# Fitting a minibinder to a peroxiredoxin surface

The surface this binder covers, on a thioredoxin-dependent peroxiredoxin from Actinomycetes, has two main parts. One is a loop of small residues leading into a helix. The other is a stretch of strand and loop that displays isoleucine, tyrosine and basic side chains.

Target sequence: MNQEVVRVATGDAAPDFSLANQNGEIRSLSSFSGQGLVAFFYPAAGSPGCSKEAVDFQDSLGKFEALGFTIVGISPDSVAKLKSFEESHDLAFDLLSDPDMVVHHLYGAFGEKSIYGRVYRGPLRSTIILDKAGKVLQSLYNVKATGHANMLLKRLGGAQ

Starting binder, 63 residues: QKLYLMTPEELEQYKAGMREAAKYYPEAAELYEKAERGELTIQEFIRFMTLIFEAEEDLKEQQ

In silico complex, binder last:
């Protein structure tokens, strides 16, 4: 709950994690070793915005894989909610459940937000991109869902 | 066990967002009721505010 929040930066070794996916299977950072990883943190599975983001990533999954990256989504939602989310949108990548937001804190995807003048701290829509050795290539915080996957695809493919 | 209290005025501000969130998250209504009773834990407060924030953003995107 009062875990220190530290954002990750290009060149950092990514923090490890151990989280269940939508099928109850445990995934760690080593589950994705040998390939690049696009880890996107989204605040609430099933909302219109989070659904659009996940569907956009799914629509481009083959293109990310062709560039050497796989995709994982991370949110505070329960395993059961993530299974329903997967099924509703025919997603084909891991959705990891971080209900205590420990991994959100480790990756810096937790921070200050406000609504109607009430300030609180909560999950931040964020994307962390790792190389095949688990080193941070890019870290993007407070991103908007619309257009995000396509922007990342262009950035990763722009080194063409 | 720390509980977060909200005033009736604050709860009124969140009502539209709660109704929107409840379309996708039945727990939004449950959390709103807990807020009315002063029974939100820290984790429940964060979840409630997260759902309200996302619902308000979704409503803005639909305009």
């Amino acid at each position: 709950m009062n875990q220190e929040v530290v954002r990750v930066a290009t060149g950092d070794a990514a923090p490890d994690f151990s989280l269940a996916n939508q099928n109850g299977e445990i995934r760690s950072l080593s589950s994705f070793s040998g390939q690049g990883l696009v880890a996107f943190f989204y605040p609430a599975a099933g909302s219109p915005g989070c659904s659009k983001e996940a569907v956009d990533f799914q629509d481009s999954l083959g293109k990310f894989e062709a560039l050497g990256f796989t995709i994982v989504g991370i949110s505070p939602d329960s395993v059961a909610k993530l299974k329903s989310f997967e099924e509703s949108h025919d997603l084909a990548f891991d959705l990891l459940s971080d209900p205590d937001m420990v991994v959100h804190h480790l990756y810096g995807a937790f921070g200050e937000k406000s609504i109607y003048g009430r300030v609180y701290r909560g999950p931040l829509r964020s994307t962390i991109i790792l190389d095949k050795a688990g080193k941070v290539l890019q870290s993007l915080y407070n991103v908007k869902a619309t257009g995000h996957a396509n922007m990342l695809l262009k950035r990763l493919g722009g080194a063409q | 066990q720390k509980l977060y209290l909200m005033t009736p005025e604050e709860l009124e501000q969140y009502k539209a967002g709660m109704r929107e969130a409840a379309k996708y998250y039945p727990e939004a209504a449950e959390l709103y009721e807990k807020a009315e009773r002063g029974e939100l834990t820290i984790q429940e407060f964060i979840r409630f505010m997260t759902l309200i924030f996302e619902a308000e953003e979704d409503l803005k995107e639909q305009q």

The binder's helix 3 spans both parts, with help from helix 1 and the loop after it. All structures and outcomes here come from a computer model of the interface, not from experiments. Each edit is made on the working design, meaning the best one so far, and judged against it.

## Around the target's loop and helix

The first design carries L51A, in helix 3, and is expected to be a weaker binder. Binder Leu51 only grazes target Ala44, and alanine makes no lasting contact. So small a loss hardly explains the result, though leucine may brace the nearby structure: binder Tyr25 also loses its hydrogen bond to the target's Ser47 backbone. Leucine stays.

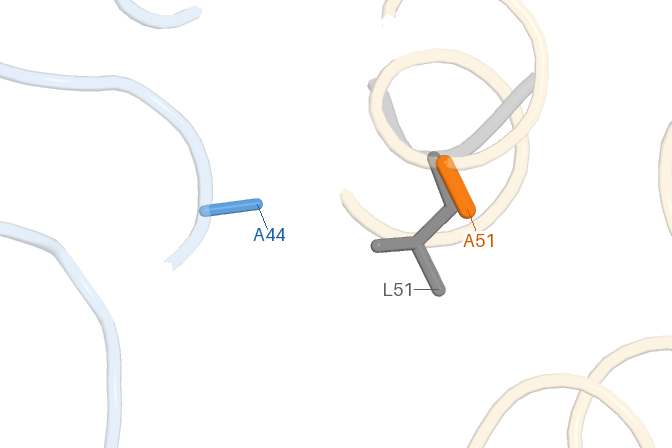
L51A beside target Ala44, with the old side chain in gray, the new one in orange and target residues in blue. Here and below, any dashes link polar atoms that lie close in one sampled model; a bond that most other predictions lack is treated as absent in the text.

D58S, further along helix 3, leaves predicted binding about the same. Serine still rests against target Pro48 but lacks the aspartate's hydrogen bond to the Gly49 backbone. A new bond from binder Glu54 to target Ser47 may compensate. The edit is not kept.

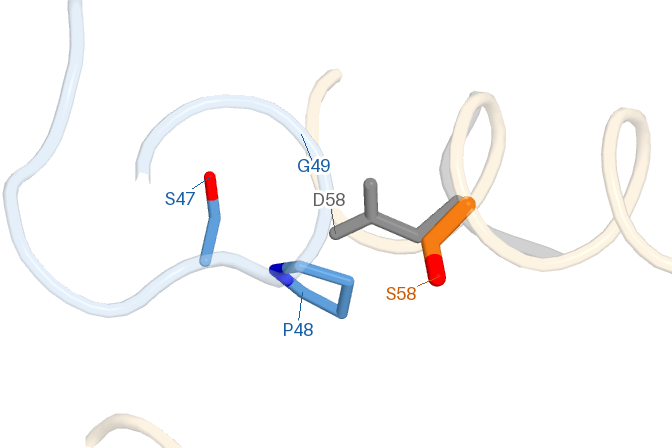
D58S with target Ser47, Pro48 and Gly49.

In helix 1, Y24N is computed to be neutral and is set aside. The tyrosine lies against target Pro48, whereas asparagine hydrogen-bonds to the target's Gly46 backbone and, through its own backbone, to Lys81. This looks like an even trade of packing for polar contacts.

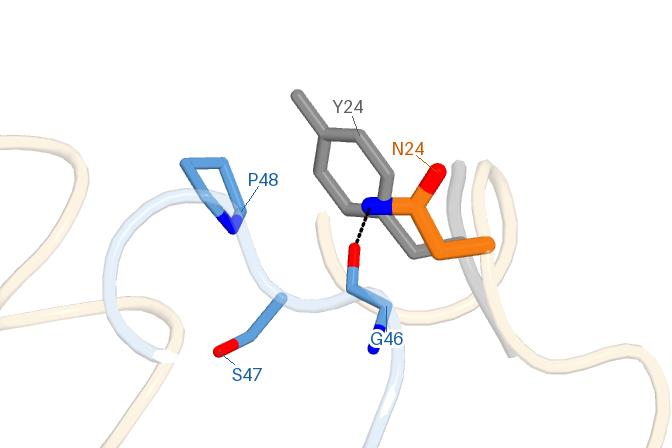
Y24N with target Gly46, Ser47 and Pro48.

Q62F, near the end of helix 3, is predicted to stabilize the complex. Glutamine has no persistent partner, while phenylalanine settles against target Pro48, Gly49 and Lys52. Proline and the carbon chain of lysine are reasonable neighbors for a ring, though the benefit could also come from simply making this position less polar. The edit joins the working design.

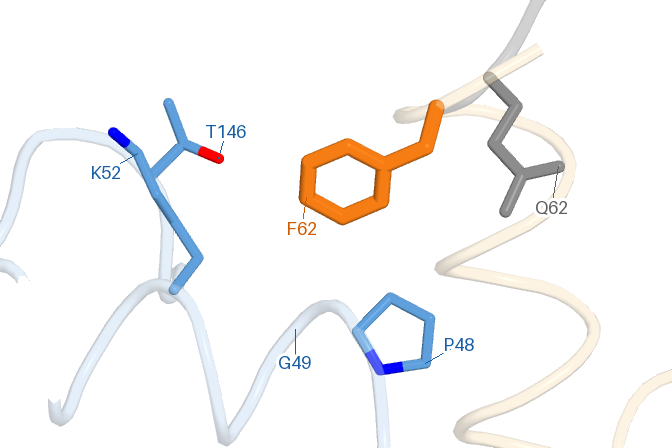
Q62F with target Pro48, Gly49, Lys52 and Thr146.

## The target's strands and the tip of helix 3

With Q13W in helix 1, the design is less likely to bind, by the model. Glutamine sits against target Tyr116, but tryptophan leans on Arg118 instead, and binder Phe45 loses touch with target Arg118 and Tyr120. The bulky ring may disturb the surrounding fit, and Gln13 is retained.

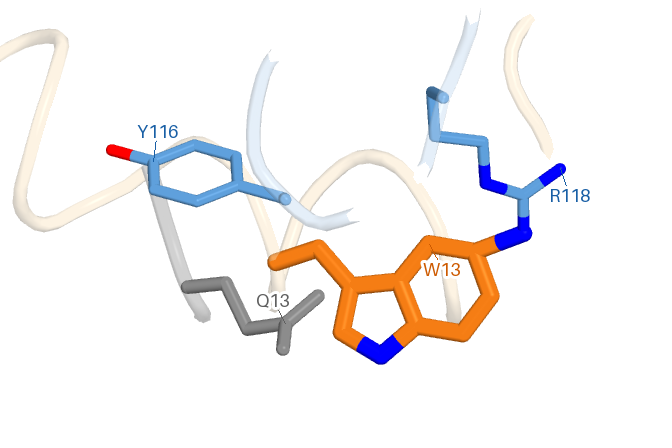
Q13W with target Tyr116 and Arg118.

F53D, in the middle of helix 3, is computed to be unfavorable. Phenylalanine lies along target Lys113. Aspartate forms a salt bridge to that lysine, touches Ile115 and hydrogen-bonds to Tyr120, while binder Tyr25 loses its contacts with target Ala45 and Lys81. The new bonds may not repay the cost of stripping water from a charged group. Phe53 stays.

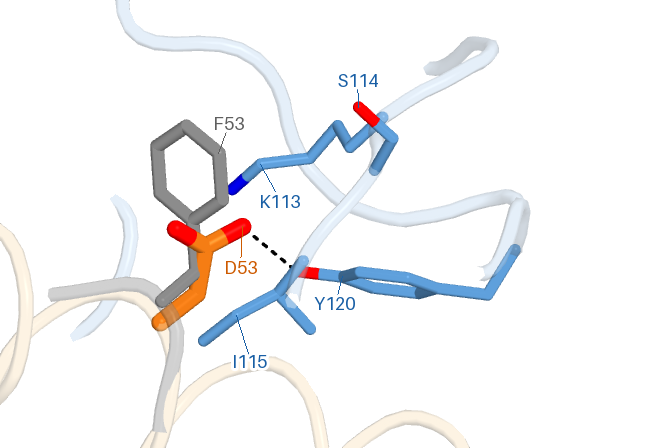
F53D with target Lys113, Ser114, Ile115 and Tyr120.

Back at the helix tip, F62M is expected to bind about as well as the working design. Methionine keeps none of the ring's steady contacts with target Pro48, Gly49 and Lys52, so those contacts alone cannot explain the earlier gain. What both residues offer over glutamine is nonpolar character, which may matter more. Phe62 is carried forward.

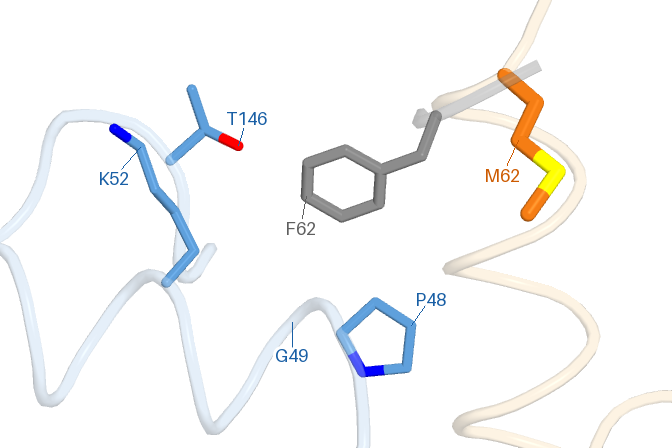
F62M with target Pro48, Gly49, Lys52 and Thr146.

M49D, in helix 3, is predicted to destabilize the complex severely. Methionine nestles against target Arg118 and Tyr120, and its backbone hydrogen-bonds to Tyr120. Aspartate replaces all this with a salt bridge to Arg118. Binder Glu10 loses its own bridge to that arginine, and binder Gln13 and Tyr14 come away from target Tyr116. The new charge appears to compete with helix 1 while giving up packing, and the edit is dropped.

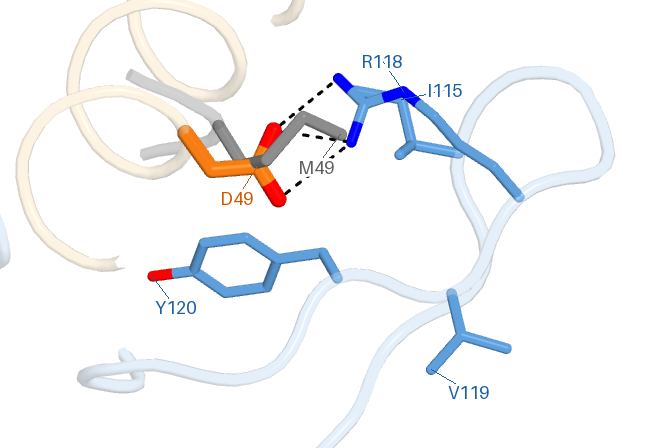
M49D with target Ile115, Arg118, Val119 and Tyr120.

At the same position, M49Q gives a design expected to be a weaker binder. Glutamine still touches target Tyr120 but loses the Arg118 contact and the backbone hydrogen bond. Since an uncharged residue of similar length also falls short, the site probably prefers methionine's flexible, nonpolar chain. Met49 remains.

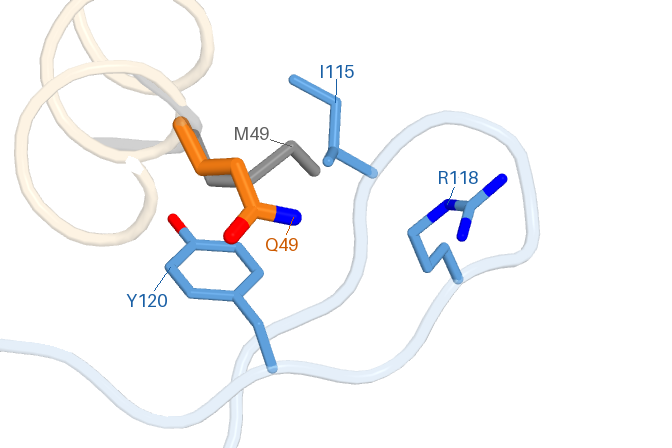
M49Q with target Ile115, Arg118 and Tyr120.

## The binder's loop and the flank of helix 3

Y25F, in the loop after helix 1, makes the design more likely to bind, by the model. Tyrosine hydrogen-bonds to the target backbone at Ala44, Ala45 and Ser47. Phenylalanine gives up those bonds and a contact with target Lys81, but lies along the whole run from Ala44 to Ser47. Elsewhere, binder Gln13 gains a bond to the target's Tyr116 backbone, and binder Phe53 meets target Ile115. Removing the hydroxyl may let the binder seat more comfortably. The working design now carries Q62F+Y25F.

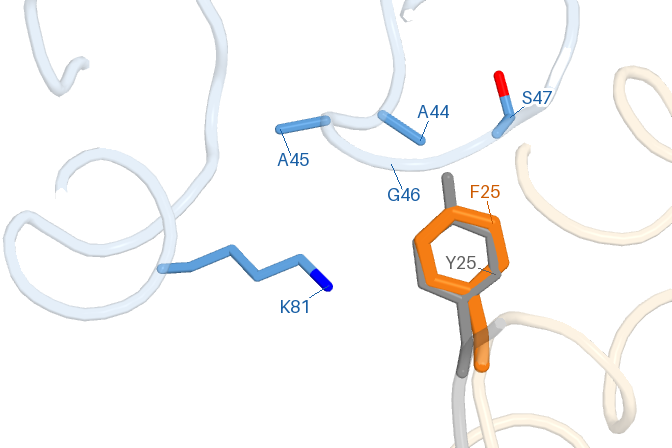
Y25F with target Ala44, Ala45, Gly46, Ser47 and Lys81.

I42V, early in helix 3, makes no appreciable computed difference and is not adopted. Neither residue holds a contact with the target, so trimming a carbon presumably leaves the interface alone.

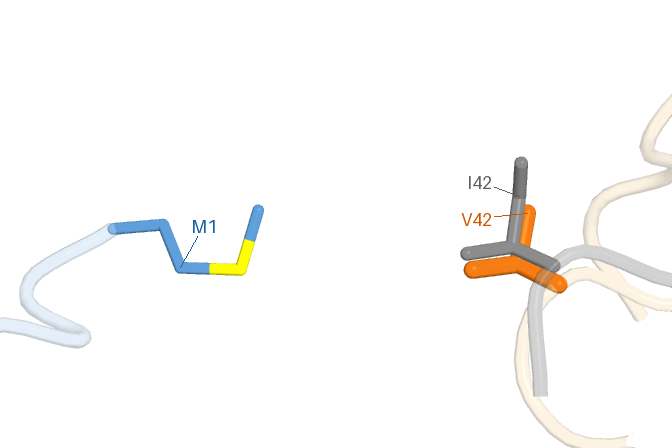
I42V with target Met1.

The design with I52F, also in helix 3, is about as likely to bind as before, by the model. Isoleucine only brushes target Ile115 and Tyr116, and phenylalanine engages both more fully. However, binder Gln13 and Tyr14 lose interactions with that tyrosine, which may cancel the gain. Ile52 stays.

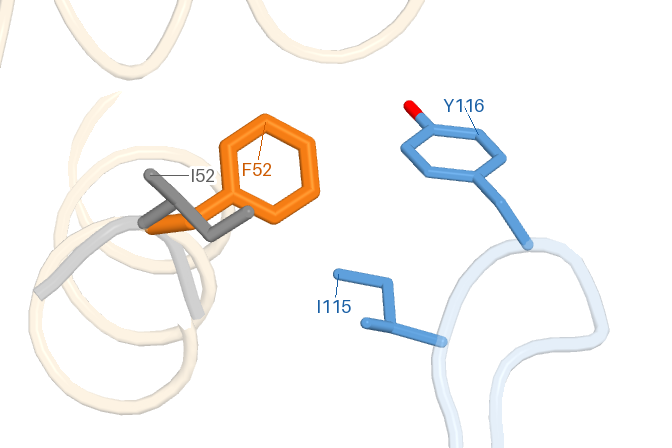
I52F with target Ile115 and Tyr116.

In the loop, F25A is predicted to leave the stability of the complex essentially unchanged. Alanine loses the ring's contacts with target Ala44 through Ser47 and only skims Lys81. Binder Tyr24 now reaches target Gly46 and Ser47, possibly covering for it. This suggests that the gain from Y25F owes more to losing the hydroxyl than to how the ring fits. The working design keeps Phe25.

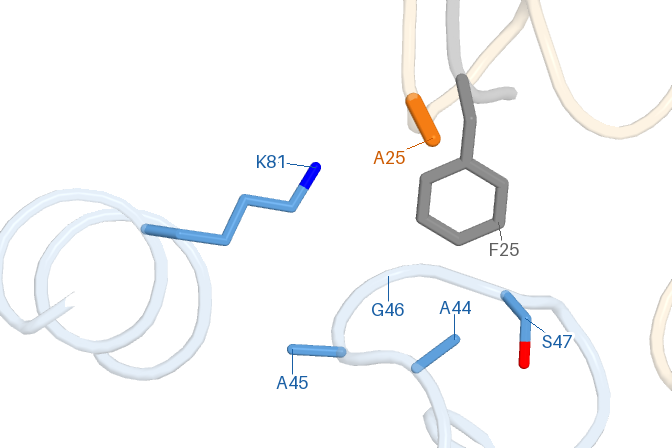
F25A with target Ala44, Ala45, Gly46, Ser47 and Lys81.

## Acidic side chains facing target Tyr116 and Arg118

E10D, in helix 1, is computed to be neither favorable nor unfavorable. The shorter aspartate no longer lies along target Arg118 but preserves the salt bridge, so either acid seems able to serve. Glu10 is retained.

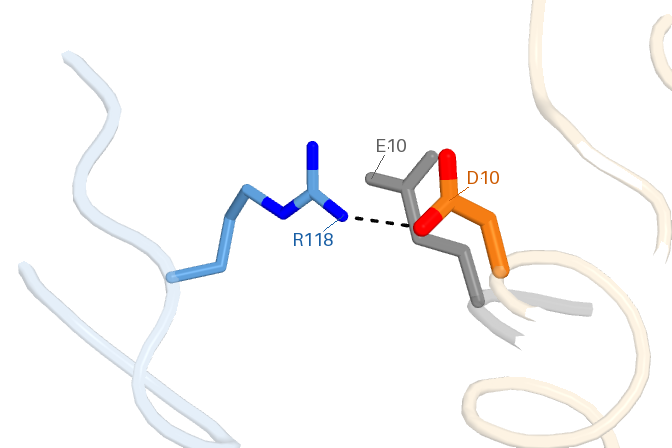
E10D with target Arg118.

Expected binding holds steady with E56A, in helix 3. Glutamate rests against target Ile115 and Tyr116 and hydrogen-bonds to the tyrosine, while alanine scarcely reaches either. Those interactions may be worth little, or new contacts from binder Phe45 and Met49 to target Arg118 may offset their loss. The edit is not kept.

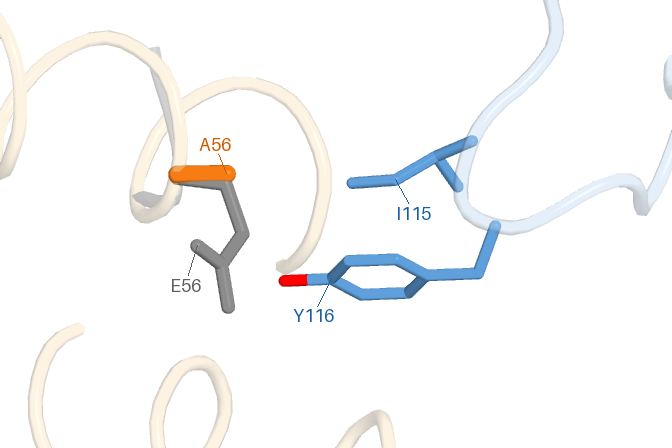
E56A with target Ile115 and Tyr116.

E56I is likewise predicted to have little effect. Isoleucine touches target Tyr116, but its side chain cannot hydrogen-bond, and binder Ile46 picks up contacts with target Met101 and Phe110. Position 56 seems tolerant of acidic, small and branched residues alike, and glutamate stays.

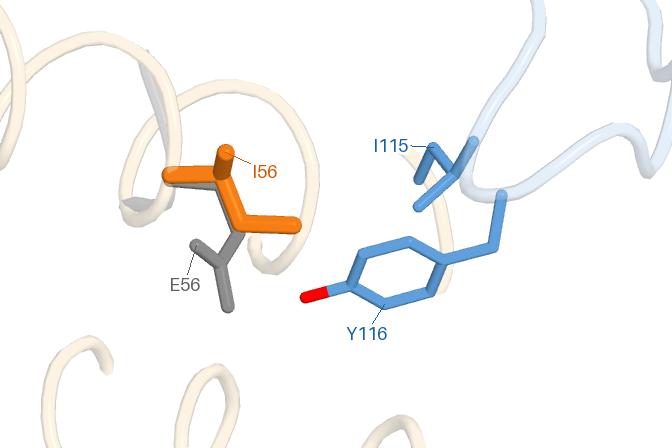
E56I with target Ile115 and Tyr116.

## The whole interface

The best design is Y25F+Q62F. It is expected to be a much stronger binder than the starting design, and its interface is modelled with confidence.

Final sequence: QKLYLMTPEELEQYKAGMREAAKYFPEAAELYEKAERGELTIQEFIRFMTLIFEAEEDLKEFQ

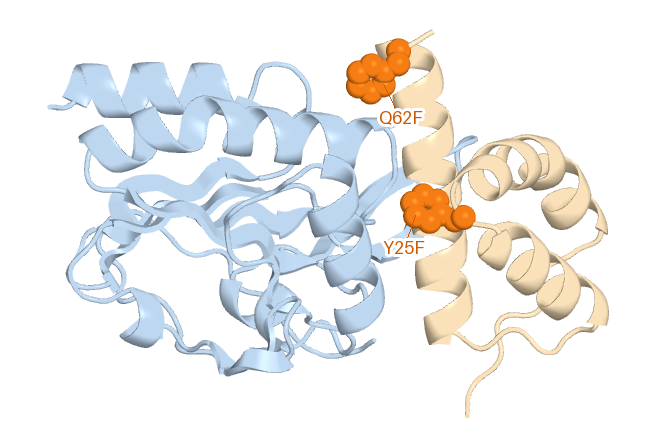
The final complex, with the target in pale blue, the binder in pale orange and the Y25F+Q62F side chains as orange spheres.

The predictions favor a binder whose helix 3 presents nonpolar side chains to the target's strands: Met49 against target Tyr120, and Phe53 against target Lys113 and Ile115. They also prefer leucine to alanine at binder position 51, despite its slight contact. Near the target's loop and helix, they favor phenylalanine over tyrosine at binder position 25, with alanine doing about as well, and phenylalanine or methionine over glutamine at 62.

Around these positions, binder Glu10, Arg47 and Glu54 form modelled salt bridges with target Arg118, Asp77 and Arg125, respectively, although no edit tests removing those charges. Binder positions 10, 24, 42, 52, 56 and 58 tolerate the substitutions tried.

By the model, the things to avoid are aspartate at binder position 49 above all, then glutamine there, aspartate at 53 and tryptophan at 13. A nearby lysine or arginine on this target is not reason enough to replace a nonpolar residue with an acid: at both 49 and 53 the salt bridge forms, and predicted binding still falls.